Substitutions in a nanobody against a Legionella two-component protein

The target is a two-component sensor and regulator protein from Legionella, described as a histidine kinase response regulator. The sequence used here may be a single domain of it.

Target sequence: MIIILVEDNPVNQSIMKKILESNVNNVLVKVIGNGEEAVKFFNNKANLHFNLIILDGNLGSKSINGPQVAEAIVKAEIDAPIALWTDDKVMIETMEEVFGRTLPHLDKSPINKTNIINVVKTILDPTTEPTTNRRMTY

Starting nanobody (VHH): EVQLVESGGGLVQPGGSLRLSCTASGMDIELHVMGWYRQAPGNQRELAATIFPMGTTNYADSVKGRFTISRDKNTVYLQMNSLKPEDTAVYYCHLVDFDNKSPGKRYWGQGTQVTVSS

Backbone model:
């Protein structure tokens, strides 16, 4: 399984990658560390199959952050599940507006391993029972 | 200080058209999320249309196919066609700004009244 992690903070990159690799069987986690590279990657890889994209809101740029990466994903017609990894409510609302739907959320401050594992496993196997209240909530 | 100034509201008959404009000052808006919310009497403010930095647009279901949002430099437009009485509201221009170190923030204009009535 291939998970794309779009996250600019090296500590958050390492923590999430370790959580996923330790708890999801046969996973390859590809990390993209800035918004410019993420837009370029999705524009040039429209026929690639991803099992999940984990998208941060703030990517440390004045011009290309999560909303712009979301636009690139939509424009490339990539049909992969999306999970948002940010606690910024305005950023969540903005990115969900780009995708035109509510999306699963992953906790970041503080990072919640149980929340991440439950949401990610539910997305990757929709027949697995979810922890009913998350991942999506508002 | 960011200021958003709306214009183009007014009274129009059902089936008519209006074009709203919003001009931003104190900020270059080419790289920002911009759009229009509306608030009818007794209701909460609701999204009508949004334009994103890379040209993606989003519309509320109630206006889809009738409203068109566009942007030209520091001005965002809302073309409203086939207007209905239920489109009567105060229309607010909005801007979303993201700081690298702060939560995202929405800025609002003062609003412009749109009235659709016989």

The site includes helical residues from Pro67 to Val74 and from Lys89 to Phe99, along with neighboring loops around Asn58 to Asn65 and Asp87 to Asp88. Residues are numbered sequentially along each chain, so nanobody positions follow no antibody numbering scheme. All structures and binding changes here are computed predictions, and none has been measured. Each candidate is made from the incumbent, the best design so far, and compared with it. The first incumbent is the starting nanobody, which has no reliably predicted position on the target.

With M54L, in the binder's CDR2, predicted binding is weaker. Neither the methionine nor the leucine version settles on the target, so there are no contacts to explain the difference. Met54 stays.

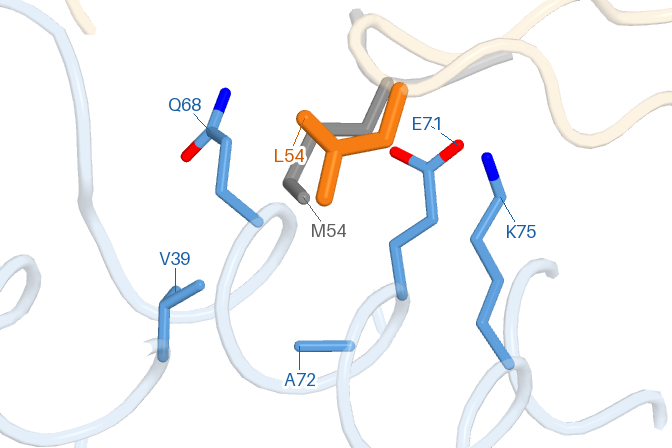
M54L near target Val39, Gln68 and Glu71, with the old side chain in gray, the new one in orange and target residues in blue. Dashes in these pictures mark polar contacts in a single prediction; the description keeps to bonds found in a majority of the models.

F52M, also in CDR2, comes out behind in the prediction. A flexible chain replaces an aromatic ring, but the complex is uncertain with either, and the cause cannot be read from it. The starting design remains the incumbent.

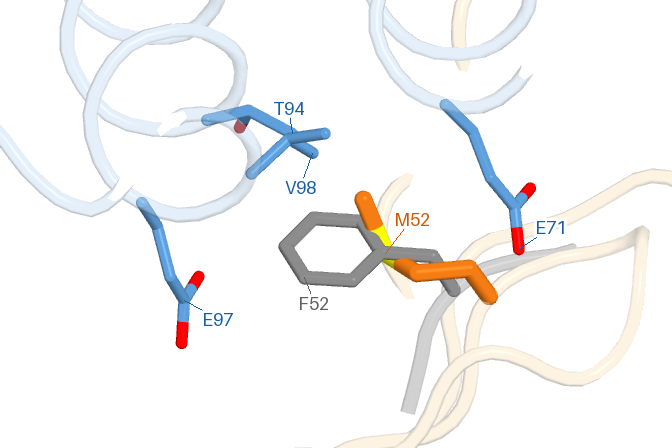
F52M with target Glu71, Thr94, Glu97 and Val98.

T56L is expected to enhance affinity. The nanobody now takes up a defined position, with its Leu56 against target Glu71, Val74 and Val98 and the backbone of that residue hydrogen bonded to Glu71. A nonpolar side chain probably suits the two valines better than the short, polar threonine does. This candidate becomes the incumbent.

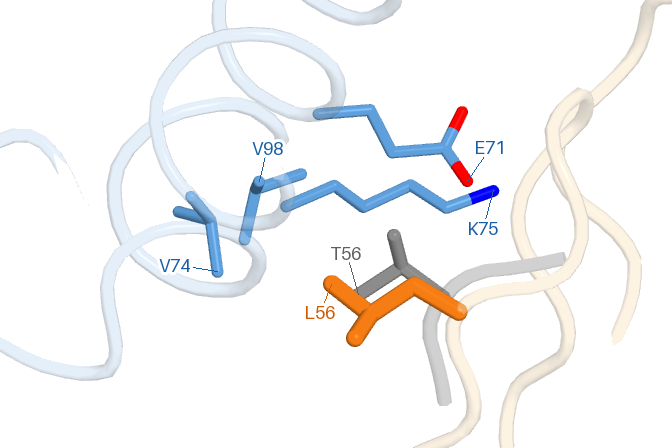
T56L with target Glu71, Val74, Lys75 and Val98.

Predicted binding is much weaker with F52L. In the incumbent, the binder's Phe52 lies against target Glu71, Glu97 and Val98; with leucine, the model can no longer place the nanobody reliably. Since methionine also falls short here, the broad, flat ring seems to supply something that greasiness alone does not. Phe52 is kept.

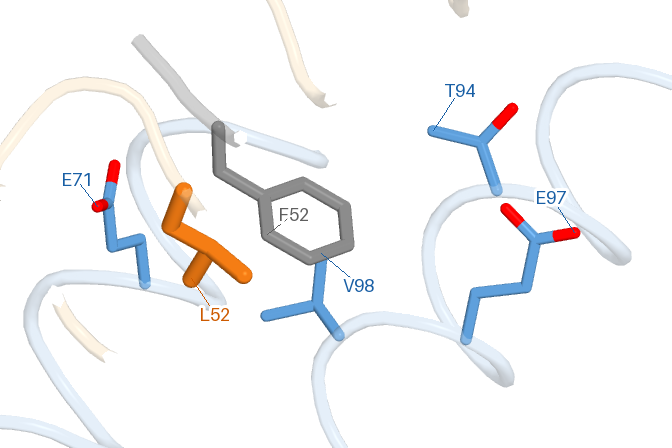
F52L with target Glu71, Thr94, Glu97 and Val98.

F52R+V96M+F98Y comes out far behind in the prediction and has no dependable binding arrangement. Besides removing the Phe52 ring, it alters two CDR3 residues: Val96, which grazes target Val90 and Thr94, and Phe98, which rests on Pro67, Val90, Met91 and Thr94. Losing the ring could be enough, judging by F52L, but the three effects cannot be separated. None is carried forward.

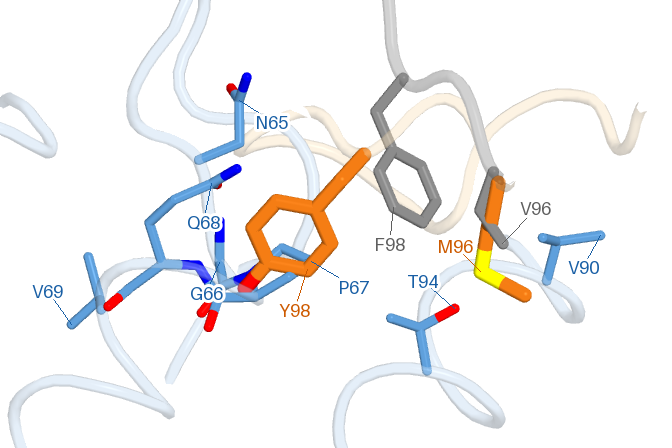
F98Y and V96M, laid onto the earlier design's pose, with target Pro67, Gln68, Val90 and Thr94.

F98L gives stronger predicted binding. The leucine keeps contact with target Pro67 and Thr94 but gives up Val90 and Met91. Elsewhere, binder Asn58 loses a hydrogen bond to target Glu97, binder Gly104 loses a backbone hydrogen bond to Asp88, and binder Arg106 leaves Val90. These losses do not explain the gain, though a smaller nonpolar residue may simply fit more easily. Leu98 joins the incumbent.

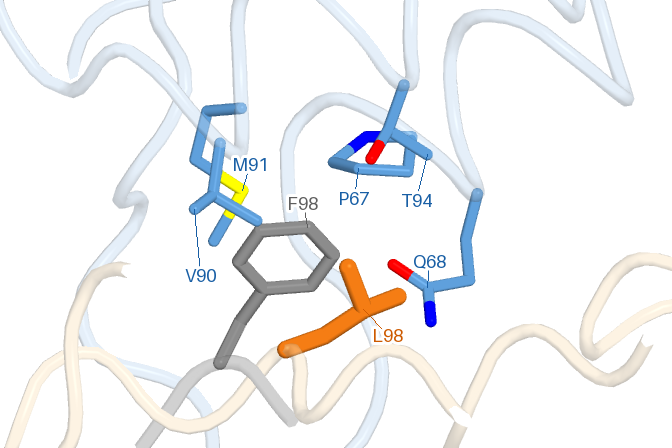
F98L with target Pro67, Val90, Met91 and Thr94.

N58R, in the binder's CDR2, is expected to enhance affinity greatly. The asparagine only brushes target Glu97, whereas arginine donates a hydrogen bond to the backbone of target Val98, near the end of a helix. Carbonyl groups at a helix end often lack partners, and a long, positively charged donor is plausibly a good match for them. Arg58 is carried forward.

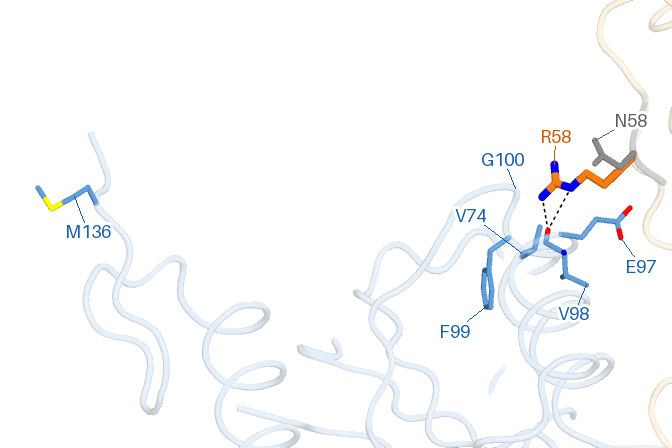
N58R with target Glu97, Val98, Phe99 and Gly100.

For P53T+L56N+G104A, predicted binding is weaker. Binder Thr53 adds hydrogen bonds to target Gln68 and Glu71, Ala104 bonds through its backbone to Asp88 and rests on Val90, and Arg58 gains further backbone partners. However, Asn56 loses the leucine's contacts with target Val74 and Val98, and Phe52 leaves Thr94. The lost nonpolar packing may outweigh the new bonds, although no substitution is isolated here. The incumbent stands.

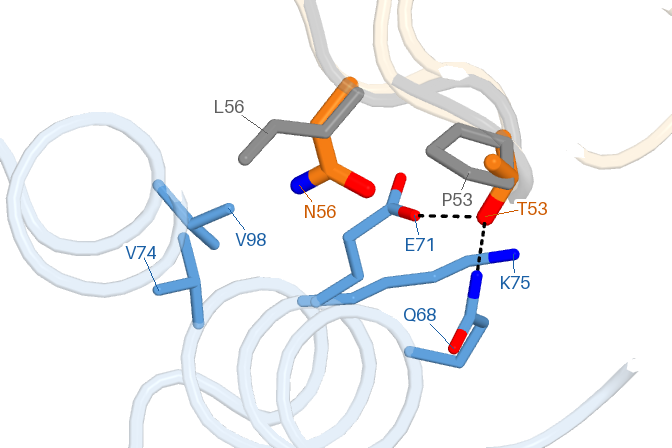
L56N and P53T with target Gln68, Glu71, Val74 and Val98.

L31F+P53R+G104R leaves predicted binding about the same. Binder Arg53 keeps the proline's contact with target Gln68, reaches the backbone of Ser63 and bonds through its own backbone to Glu71. Meanwhile Phe31, in CDR1, gives up the leucine's contact with Ser63, and Arg104 finds no lasting partner. Gains and losses may cancel, and the set is not adopted.

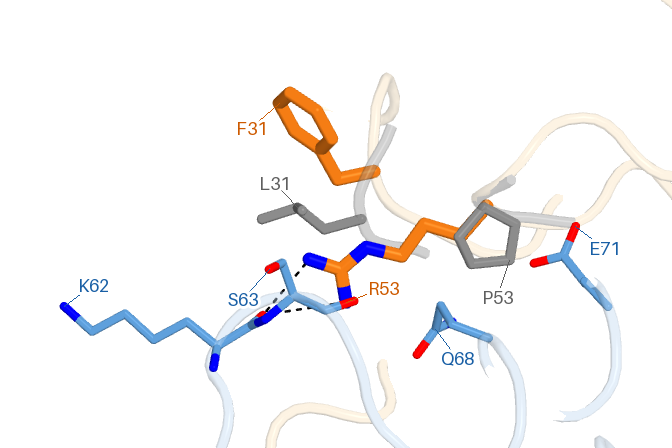
P53R and L31F with target Lys62, Ser63, Gln68 and Glu71.

L98K is expected to reduce affinity sharply. The binder's lysine abandons target Pro67 and Thr94 and lies against Asn58, Asn65 and Met91 instead. CDR2 is affected too, with Phe52 leaving Thr94 and Pro53 leaving Gln68. A charged group is probably a poor match for the largely nonpolar spot that leucine occupies, so Leu98 stays.

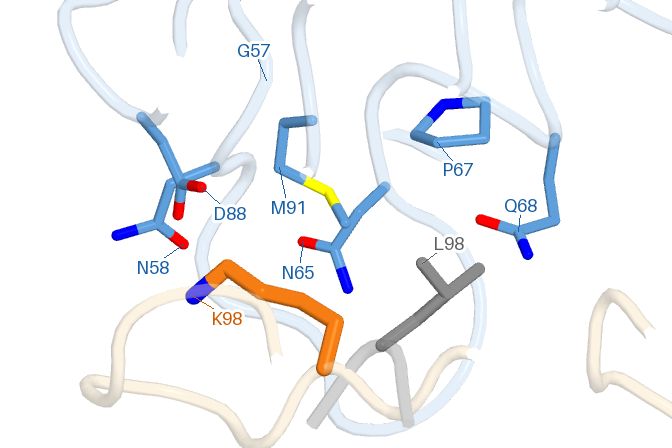
L98K with target Asn58, Asn65, Pro67 and Met91.

M54H falls far behind in the prediction. The binder's Met54 touches target Val39, Gln68 and Glu71. Histidine keeps the latter two and the backbone bond to Glu71, and adds one to Lys75, but it loses Val39. With leucine also unfavorable in the starting design, the reach and flexibility of an unbranched chain may be what matters. Methionine is retained.

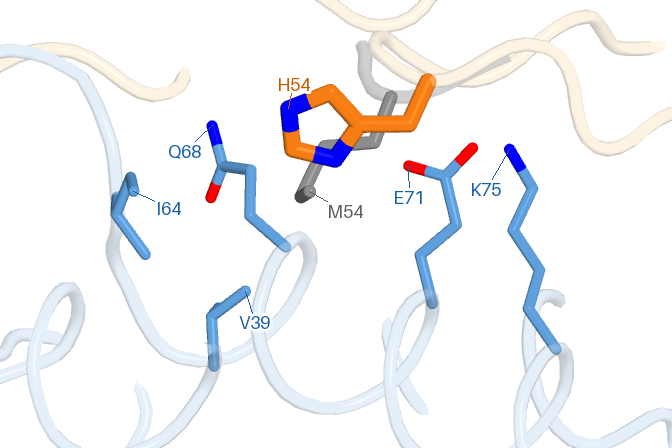
M54H with target Val39, Gln68, Glu71 and Lys75.

Predicted binding is much weaker for L31V+R58Y+N100E, and the model no longer finds a reliable complex. The substitutions replace binder Leu31 beside target Ser63, Arg58 at the Val98 backbone, and Asn100, which skims the loop around Gly60. Losing the arginine is the likeliest cause, given its earlier effect, but the other two may contribute. The candidate is dropped.

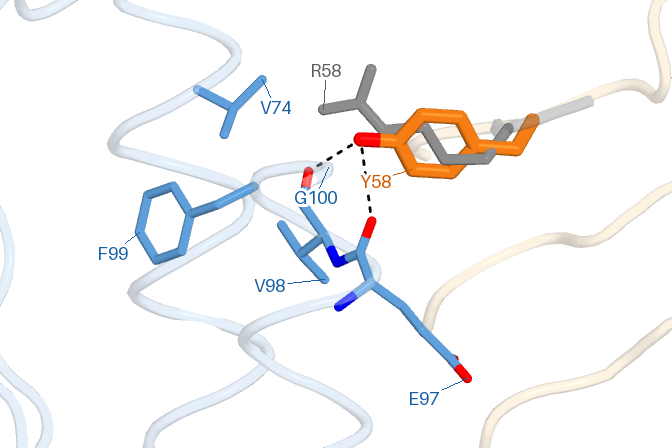
R58Y with target Glu97, Val98, Phe99 and Gly100.

L56V makes little difference to predicted binding. The binder's valine keeps the backbone bond to target Glu71 and the packing on Glu71 and Val74, trading Val98 for Lys75. Valine is close to the original threonine in shape, which suggests that nonpolar character counts for more than length here. Leu56 remains in the incumbent.

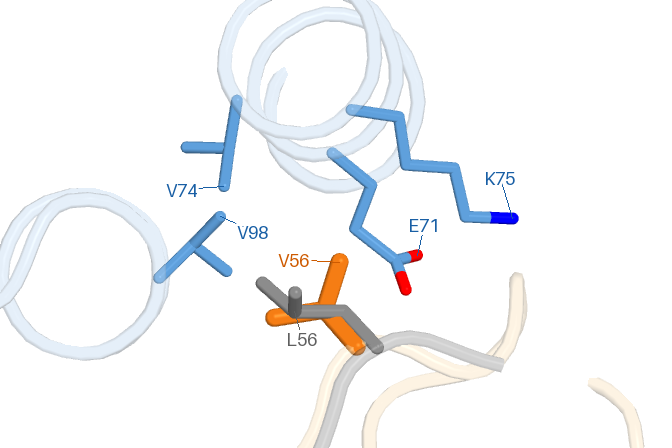
L56V with target Glu71, Val74, Lys75 and Val98.

L31W is expected to reduce affinity. Tryptophan touches target Ser63 just as the binder's leucine does, so the contacts offer no clear explanation. Its extra bulk finds no new partner on this polar loop, and it is not kept.

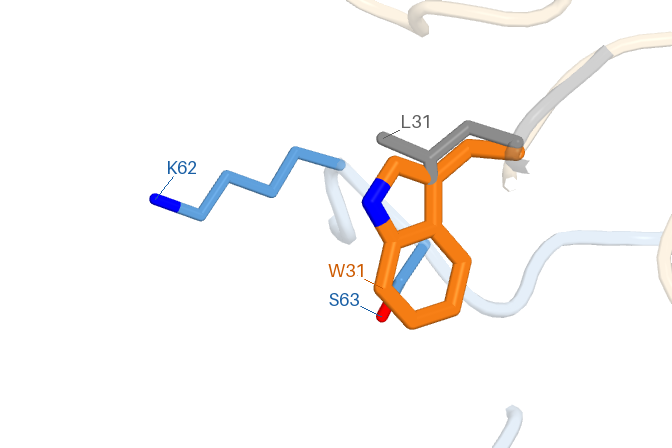
L31W with target Lys62 and Ser63.

With N100D, in CDR3, the prediction is essentially level. The binder's asparagine lightly touches target Asn58, Gly60 and Ser61, while aspartate sits more closely on Asn58 and Gly60. The added charge forms no salt bridge, which may be why little changes. Asn100 stays.

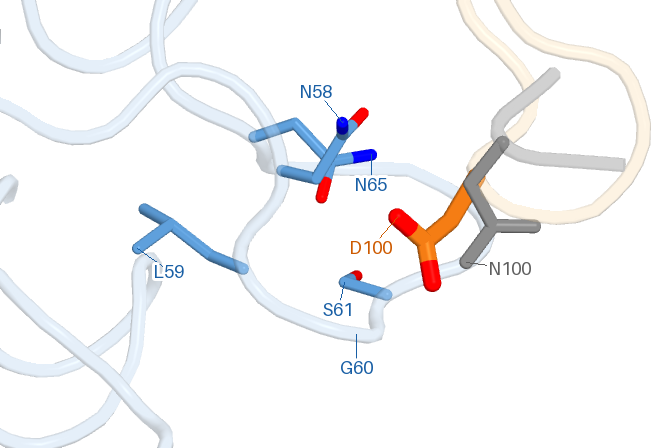
N100D with target Asn58, Gly60 and Ser61.

G104A on its own comes out ahead in the prediction. Where the binder's glycine hardly meets target Val90, alanine packs against Val90 and Met91 and makes a backbone hydrogen bond to Asp88. Binder Arg106 returns to Val90, the Leu98 backbone bonds to target Asn65, and Arg58 adds the Glu97 backbone, though Phe52 leaves Thr94. The methyl group probably fills a small gap and steadies CDR3. Ala104 enters the incumbent, and its benefit suggests that P53T or L56N is behind the earlier combination's setback.

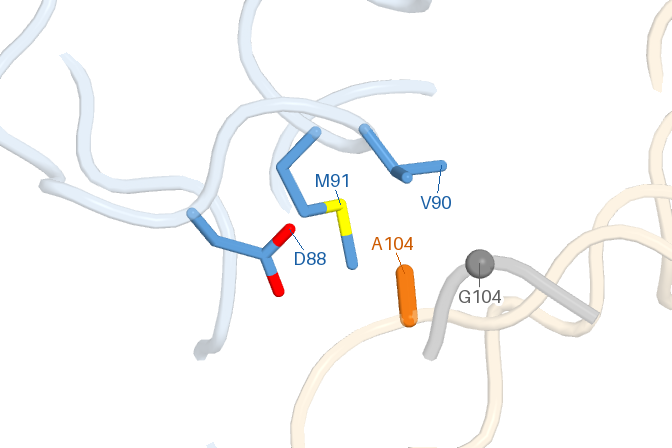
G104A with target Asp88, Val90 and Met91.

D99T leaves predicted affinity roughly unchanged. Binder Asp99 lies against target Lys62, whereas threonine makes only glancing contact with Ser61, Lys62 and Asn65, and the neighboring binder Asn100 settles onto Ser61. The negative charge appears dispensable despite the nearby lysine. The incumbent is unchanged.

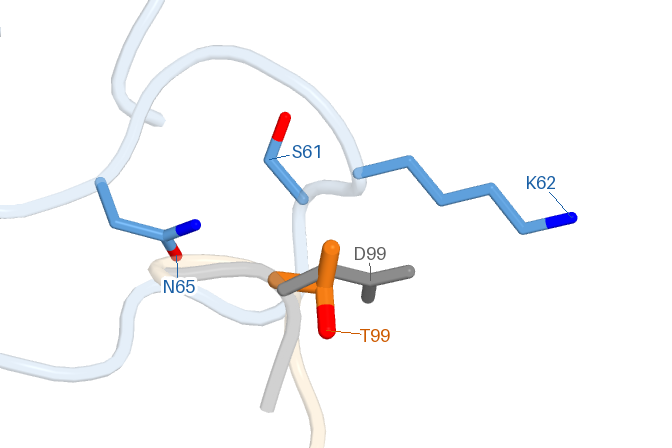
D99T with target Ser61, Lys62 and Asn65.

L31N+D99T+P103R strengthens predicted binding. Binder Asn31 keeps the contact with target Ser63 and adds a hydrogen bond to the Lys62 backbone, while Thr99 rests on Lys62. Arg103, replacing a proline that scarcely reaches Asp88, packs on that residue and bonds to the Asp87 backbone. The backbone of binder Lys101 also gains a bond to target Asn58. Because D99T alone is neutral, the new donors at 31 and 103 are the likelier contributors, but neither is isolated. All three are adopted.

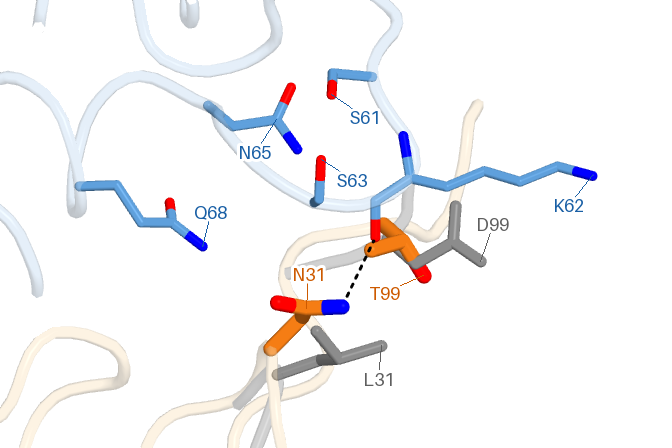
L31N and D99T with target Ser61, Lys62, Ser63 and Asn65.

The best design overall is therefore L31N+T56L+N58R+F98L+D99T+P103R+G104A. Its predicted binding is far stronger than that of the starting nanobody, and its interface is modelled with confidence.

Final sequence: EVQLVESGGGLVQPGGSLRLSCTASGMDIENHVMGWYRQAPGNQRELAATIFPMGLTRYADSVKGRFTISRDKNTVYLQMNSLKPEDTAVYYCHLVDLTNKSRAKRYWGQGTQVTVSS

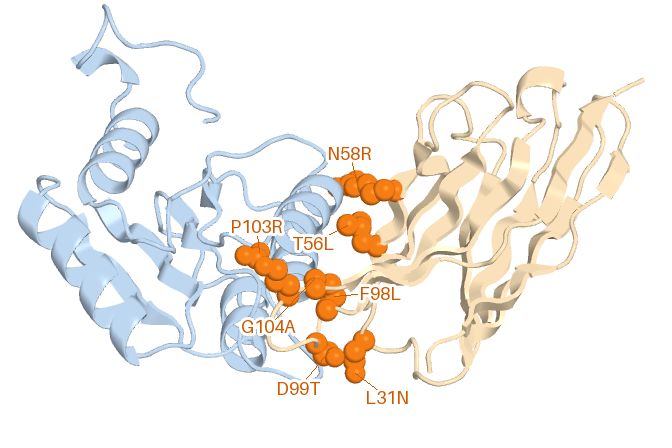
The whole final complex, with the target in pale blue, the binder in pale orange and side chains that differ from the start as orange spheres.

The predictions favor a binder that grips the two helices with CDR2. That means a phenylalanine at 52 against target Glu71, Glu97 and Val98, a methionine at 54 reaching Val39, and leucine or valine at 56 against Val74. The backbone of binder residues 54 to 56 should remain able to bond to Glu71. Arginine at 58, bonding to the target backbone at Glu97 and Val98, gives the largest predicted gain from a single substitution.

In CDR3, the predictions favor modest nonpolar residues: leucine at 98 on target Pro67 and Met91, and alanine at 104 on Val90 and Met91, with binder Arg106 nearby forming a salt bridge to Glu93. Hydrogen bond donors at 31 and 103 appear to suit the target's loop backbones, though the evidence comes only from a combination. Binder positions 99 and 100 tolerate the small polar exchanges tried. The predictions argue against removing the ring at 52, replacing methionine at 54 with histidine or leucine, putting lysine at 98 or tryptophan at 31, and, less certainly, giving up nonpolar packing at 56 for extra hydrogen bonds nearby.